# Reading a minibinder interface on a cyanobacterial DUF1257 protein

The surface covered by the binder lay near the C-terminus of the target, a DUF1257 domain-containing protein from Cyanobacteriota. It consisted mainly of an exposed β-strand, a neighbouring helix and the loop joining them.

Target sequence: MSHFSTLRTKITESEILKSSLRDLGINVKTEADVRGYNGQRVRADIVAVLDGEYDLGWSRNADGTFDLIADLWGVAKKHNQTELINSINQKYAVNKTLAEVKRPGLQNANVKLVVQK

Starting binder, 68 residues: MKRVIPVTVVDGYDIYLEVVPKGGESLESLKEALKSLLRDFLSYFSPELSPEEIDRIVEEAIYSVFDN

This is the structural model for those sequences.
Amino acid sequence: MSHFSTLRTKITESEILKSSLRDLGINVKTEADVRGYNGQRVRADIVAVLDGEYDLGWSRNADGTFDLIADLWGVAKKHNQTELINSINQKYAVNKTLAEVKRPGLQNANVKLVVQK
Amino acid sequence: MKRVIPVTVVDGYDIYLEVVPKGGESLESLKEALKSLLRDFLSYFSPELSPEEIDRIVEEAIYSVFDN
């Protein structure tokens, strides 16, 4: 049986997701297989190629949001999967907001998001 | 005049908005646009926060900068 889980996300912008993965130093493939348990594979629109034998994948739903597809138990063997997924989501949030403020649809002001360590 | 809205929900990061209003725009319209941007940002950045918690953080941040 498959060990792949499918989790809904709020992600809608494929290019921002890909750039966010690259910003984190994660190798990205498109229209590729996600590696799972015992050589199992599932097709996804975007794949984060991780160290080890397991990947993360995202596939767009009809409503425009992406599902995360992964064998999360397998990913957990080499990664803190919760921290990894949180880092991806946080980078996405920052990059999406930076894109929104750079394309001023805000009629009332120039807005800049600042993220500092 | 530049205004700074602190949006800090992450360990080790300072996150804030710098806002320079355009002349002639409604302040209320600006406040609503900023609330919308911040709600959307927090929904991705801090998925552990409920919509109610996000609303409280956003309303407080805007109030403290614009209405104090």

The binder's second strand paired with target residues N110 to Q116 through backbone hydrogen bonds. Its first helix laid L37, F41, Y44 and F45 against the target helix.

All structures and binding effects here were computed, and however plausible, none was measured. Each mutant was built on, and compared with, the working design, meaning the highest-ranked sequence at that point. Changes always refer to binder residues.

## 1. L37Y

With L37Y, predicted affinity decreased. In the binder's first helix, L37 had rested against target T97 and E100. The mutant could not be placed reliably on the target, so its contacts are unknown. Tyrosine may have been too bulky or too polar here, and leucine stayed.

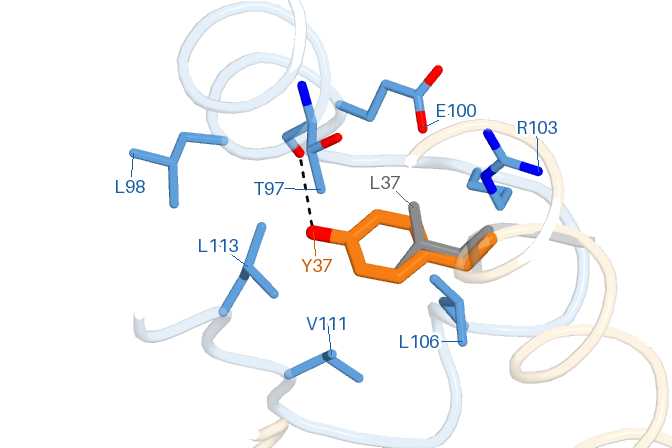
L37Y near target T97, E100 and L106, with the old side chain gray, the new one orange and target residues blue. Only one of the repeated predictions is pictured each time, with dashes for its possible hydrogen bonds; a bond that most other predictions lack is treated as absent in the text.

## 2. L37T+Y44E

The pair L37T+Y44E was predicted to be severely damaging. Y44, further along the same helix, had touched target K10, Y92, A93 and K96 and hydrogen-bonded to the K10 backbone. Again, no dependable binding geometry emerged. Both substitutions reduced nonpolar surface, a plausible cost, but their effects could not be separated. Neither was kept.

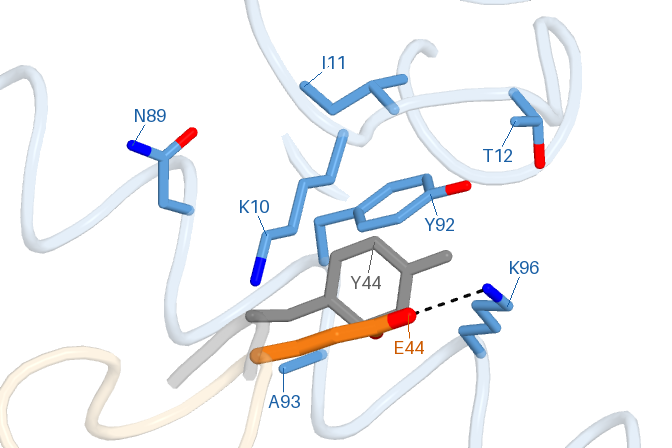
Y44E amid target K10, Y92, A93 and K96.

## 3. K22L

Computed binding went up with K22L. In the loop after the binder's pairing strand, K22 had made a backbone hydrogen bond to target N108 and touched N108 and A109. Leucine preserved these contacts and also reached N110, although binder Y44 lost its bond to the target K10 backbone. An uncharged, branched side chain probably settled better on this stretch than a flexible, charged one. K22L entered the working design.

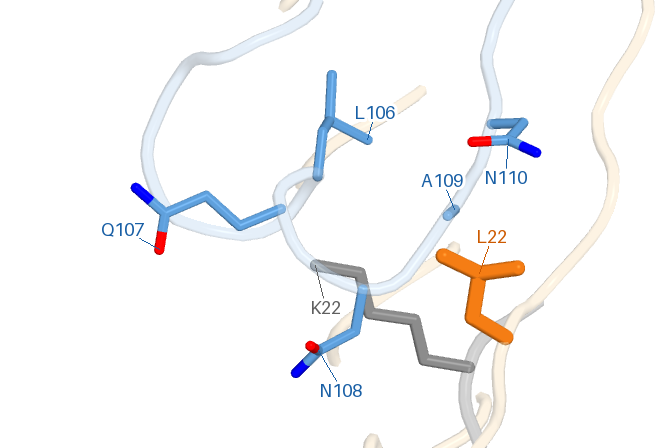
K22L beside target N108, A109 and N110.

## 4. L30F

L30F left predicted affinity essentially unchanged. From the binder's first helix, L30 had only grazed target G105, L106 and A109, whereas phenylalanine sat against L106 and A109. Binder F41 also gained target V115, but binder L22 lost N110. The extra contact brought no net benefit, and L30 remained.

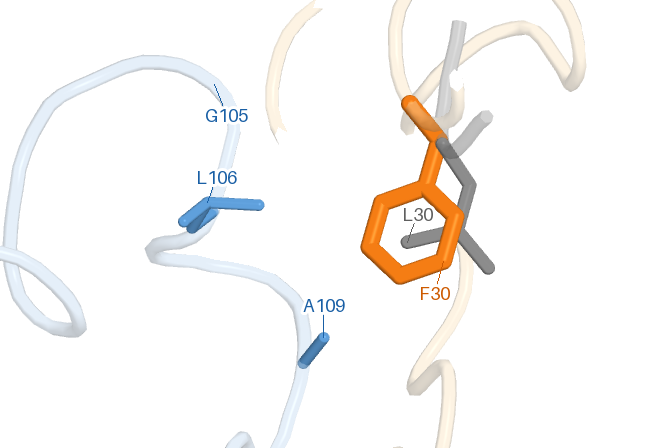
L30F facing target G105, L106 and A109.

## 5. D14F+F41D

The modelled interface deteriorated sharply with D14F+F41D. On the binder strand, position 14 kept its backbone bond to target Q116. In the helix, F41 had covered target A93, V94, T97 and L113, while aspartate contacted only T97, to which it hydrogen-bonded. Binder L37 and F45 also lost contacts, despite some gains elsewhere.

Burying a carboxylate among nonpolar groups is costly because it must shed water. That makes F41D the likelier cause, though it was not tested alone. The pair was discarded.

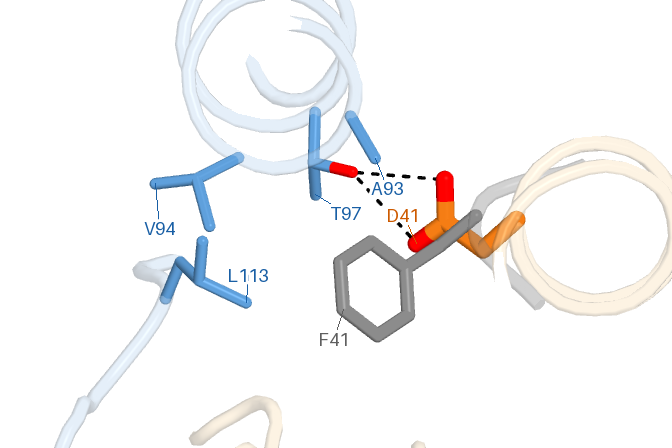
F41D among target A93, V94, T97 and L113.

## 6. L22R

The L22R mutant ranked lower. Arginine retained the loop contacts that leucine had made and added hydrogen bonds to target N110 and the Q107 backbone. Elsewhere, binder D40 came close to the similarly charged target E100. Exposed hydrogen bonds compete with water and may repay little of the cost of ordering a long side chain. Like lysine, arginine fared worse than leucine, which was retained.

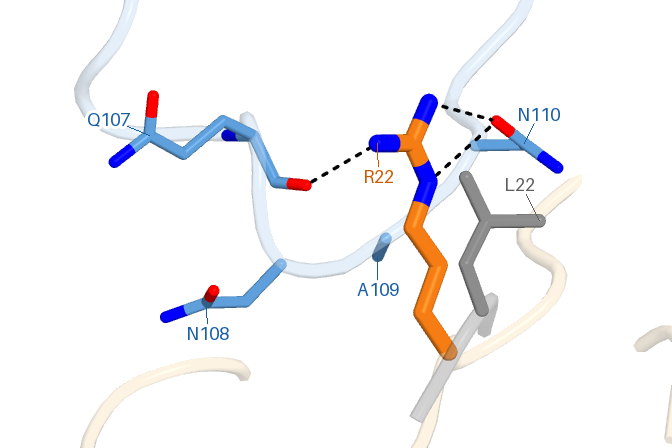
L22R alongside target Q107, N108, A109 and N110.

## 7. Y44H

Y44H was predicted to be advantageous. Histidine kept tyrosine's contacts with target K10, Y92 and A93 but gave up K96, which now formed a salt bridge with binder D40. The smaller ring may have left room for the lysine to meet the aspartate. The working design now carried K22L+Y44H.

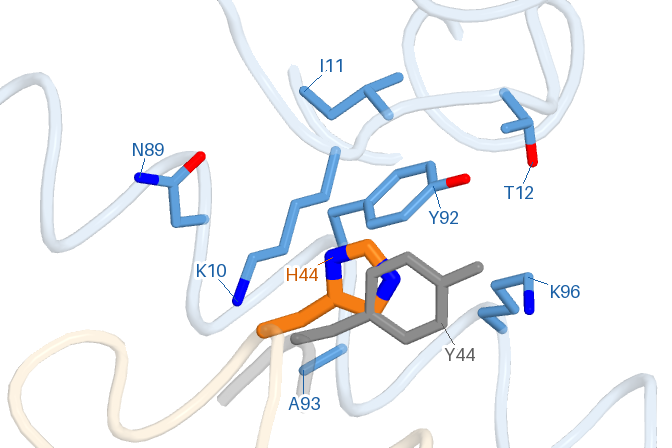
Y44H surrounded by target K10, Y92, A93 and K96.

## 8. E18I

Predicted affinity held steady with E18I. On the binder's pairing strand, isoleucine preserved the backbone bond to target K112 but lost glutamate's contact with V114. Neither that contact nor the negative charge seemed essential. E18 stayed in place.

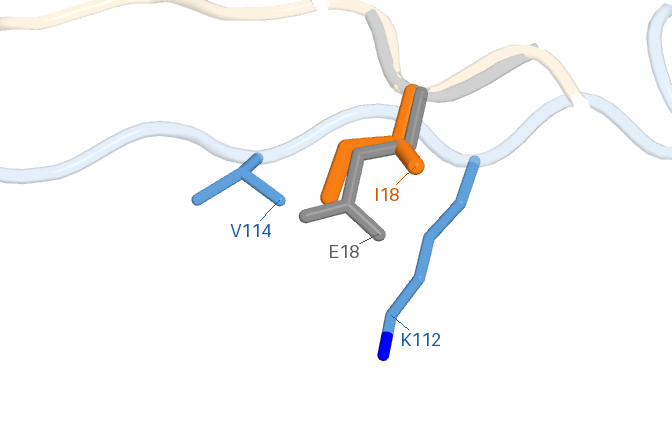
E18I opposite target K112 and V114.

## 9. E18G+L30I

Computed binding went down steeply for E18G+L30I. Glycine still made the backbone bond to target K112 but no longer touched V114, and neighbouring binder V19 lost target V111. Isoleucine at 30, like leucine, merely brushed target L106 and A109.

Since E18I had lost V114 without penalty, that contact was an unlikely explanation. Glycine's flexibility may have loosened the strand, although a contribution from L30I could not be excluded. Both changes were dropped.

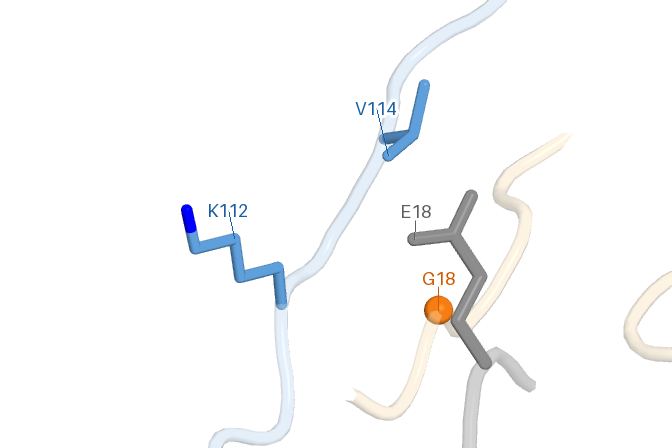
E18G across from target K112 and V114.

## 10. D40Y

D40Y caused a large decrease in predicted affinity. The aspartate in the binder helix had formed a salt bridge with target K96. Tyrosine hydrogen-bonded to K96 and lay against both K96 and E100, but these neutral contacts apparently could not replace the charge pair. D40 was kept.

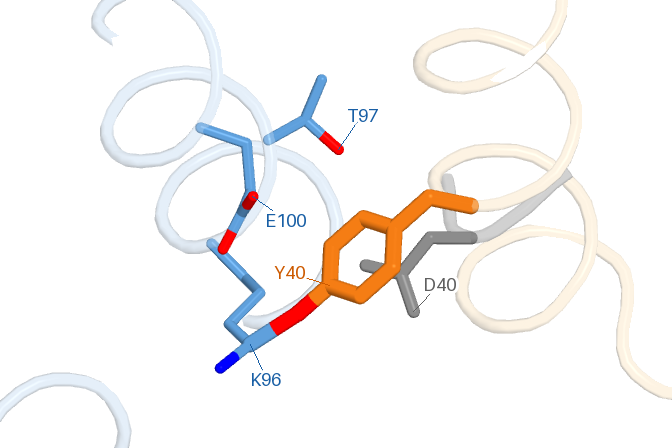
D40Y next to target K96, T97 and E100.

## 11. Y16W

Y16W was predicted to be tolerated, with no clear gain. Tryptophan maintained this strand position's backbone bond and side-chain contact with target V114, and extended to Q116. Tyrosine perhaps already covered the useful surface, and it remained in the working design.

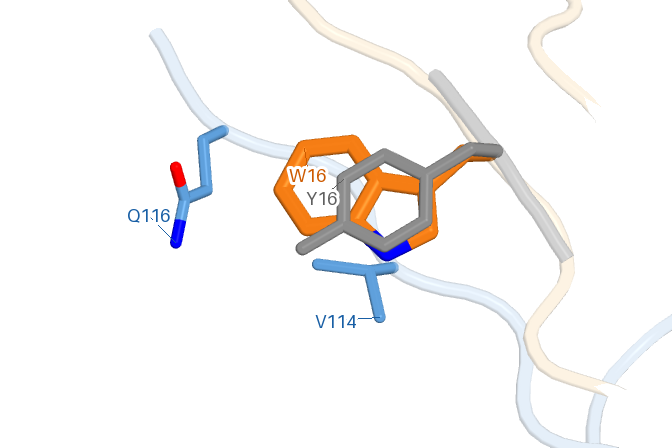
Y16W with target V114 and Q116.

## 12. L22F

The L22F mutant ranked about level with the working design. Phenylalanine reproduced leucine's backbone bond to target N108 and its contacts from N108 to N110, while adding Q107. Both hydrophobic residues tried here thus did better than the positively charged ones, suggesting that character mattered more than exact shape. Leucine stayed.

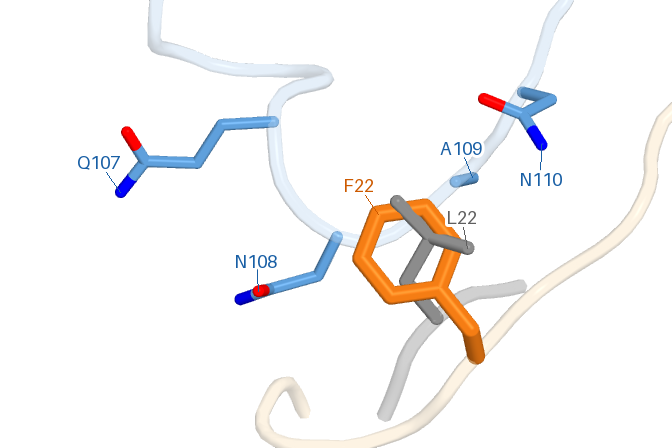
L22F along target Q107, N108, A109 and N110.

## 13. D40T

With D40T, the modelled interface deteriorated. Threonine touched target K96 but could not form a salt bridge, and binder F45 lost target V94. A small and a large neutral residue had now both fallen short, pointing to the value of aspartate's charge. The change was not adopted.

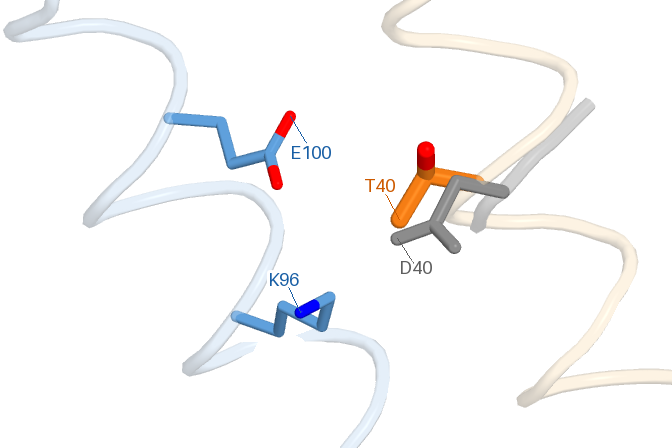
D40T near target K96 and E100.

## 14. V20E+S46A

Predicted affinity increased greatly with V20E+S46A. Position 20, on the binder strand, kept its backbone bond to target N110. Position 46, in the loop after the first helix, had no persistent target contact before or after.

The differences appeared elsewhere: binder D11 gained hydrogen bonds to target N86 and Q90, binder Y13 reached target Q116, and binder I15 lost target V115. The binder may have shifted subtly, but the local contacts did not explain why, and neither change could be credited alone. Both joined the working design.

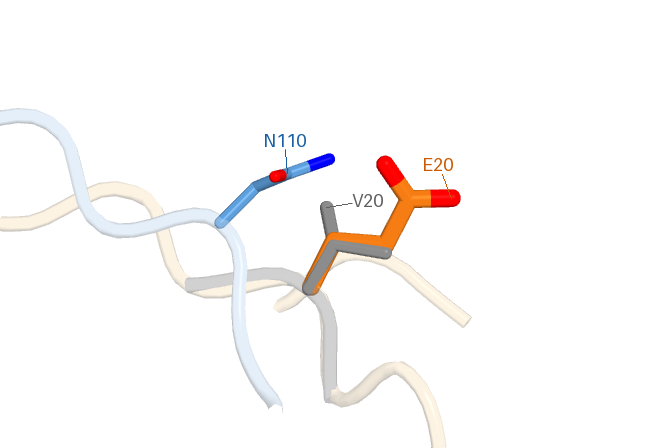
V20E beside target N110.

## 15. G12D

G12D sent computed binding down substantially. Both glycine and aspartate, in the loop before the binder's pairing strand, only skimmed target Q116 and K117. However, binder D11 lost its bonds to target N86 and Q90. Binder Y13 traded its contact with target Q116 for a hydrogen bond to Q90, and I15 regained V115.

Glycine permits backbone angles that other residues resist, so it may have held this turn in the shape D11 needed. G12 was retained.

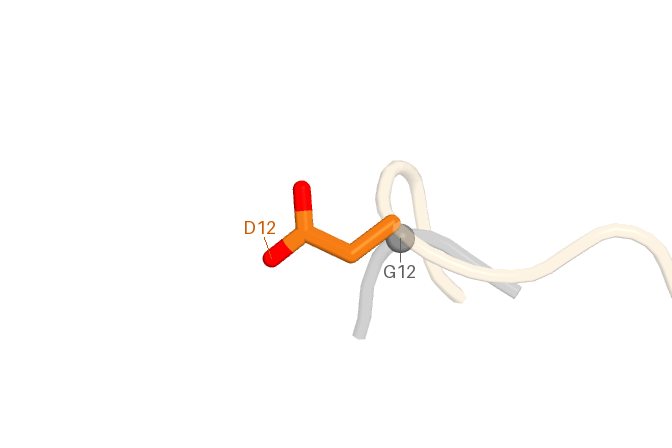
G12D, with no target residue near enough to be drawn.

## 16. S43Y

S43Y made no appreciable difference to predicted affinity. In the binder helix, serine had scarcely reached target K10, whereas the tyrosine residue lay against it and made a hydrogen bond involving the backbone. These contacts were probably too peripheral to add much, and serine stayed.

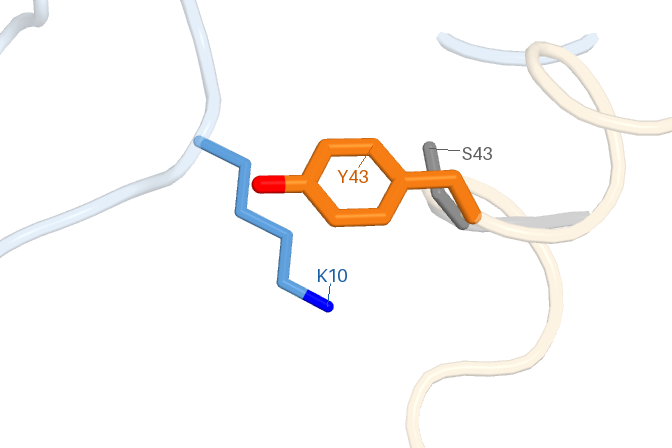
S43Y next to target K10.

## 17. D11T

The D11T mutant ranked lower. From the binder loop, aspartate had hydrogen-bonded to target N86 and Q90, while threonine made no lasting target contact. Binder Y13 and I15 rearranged as they had with G12D. This supported the inference that the carboxylate helped anchor the loop to the target's amide side chains. D11 was kept.

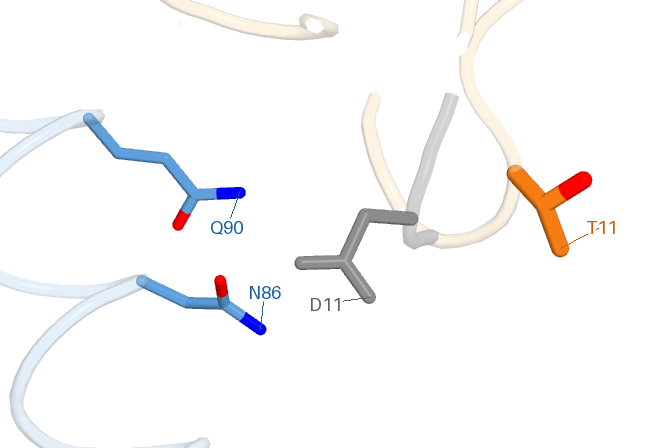
D11T facing target N86 and Q90.

## The final design and what the target favored

The best design overall carried V20E+K22L+Y44H+S46A. It ranked far higher than the starting binder, and its interface was predicted with confidence.

Final sequence: MKRVIPVTVVDGYDIYLEVEPLGGESLESLKEALKSLLRDFLSHFAPELSPEEIDRIVEEAIYSVFDN

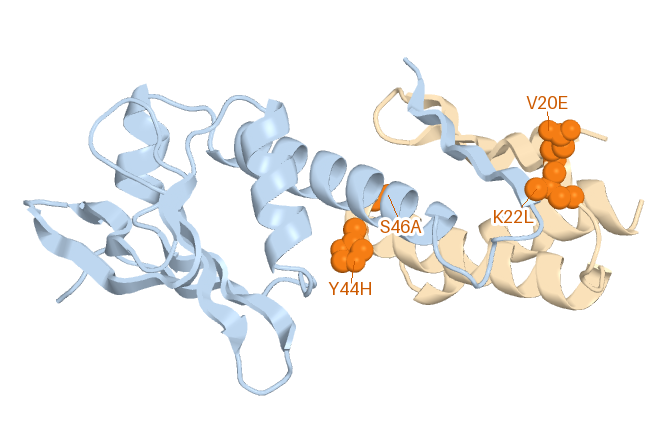
The final complex, with the target pale blue, the binder pale orange and side chains that differ from the start shown as orange spheres.

The predictions favored a binder strand that paired with the target through backbone bonds at positions 14, 16, 18, 20 and 22. Beside it, nonpolar L17, V19, L34, L37, F41 and F45 covered the target's strand and helix, though of these only 37 and 41 were varied. Position 22 suited leucine or phenylalanine, and position 44 did better with histidine than tyrosine.

The favored polar anchors were binder D40, paired with target K96, and binder D11, bonded to target N86 and Q90, with glycine next to it at 12. Glutamate at 20 and alanine at 46 were supported only as a pair. Larger aromatic residues at 16, 30 and 43 were tolerated but offered no clear gain.

The predictions argued against tyrosine at 37, positive charge at 22, neutral replacements at 40, threonine at 11 and aspartate at 12. Less certainly, because these changes came in pairs, they also discouraged acidic residues at 41 or 44, threonine at 37 and glycine within the pairing strand.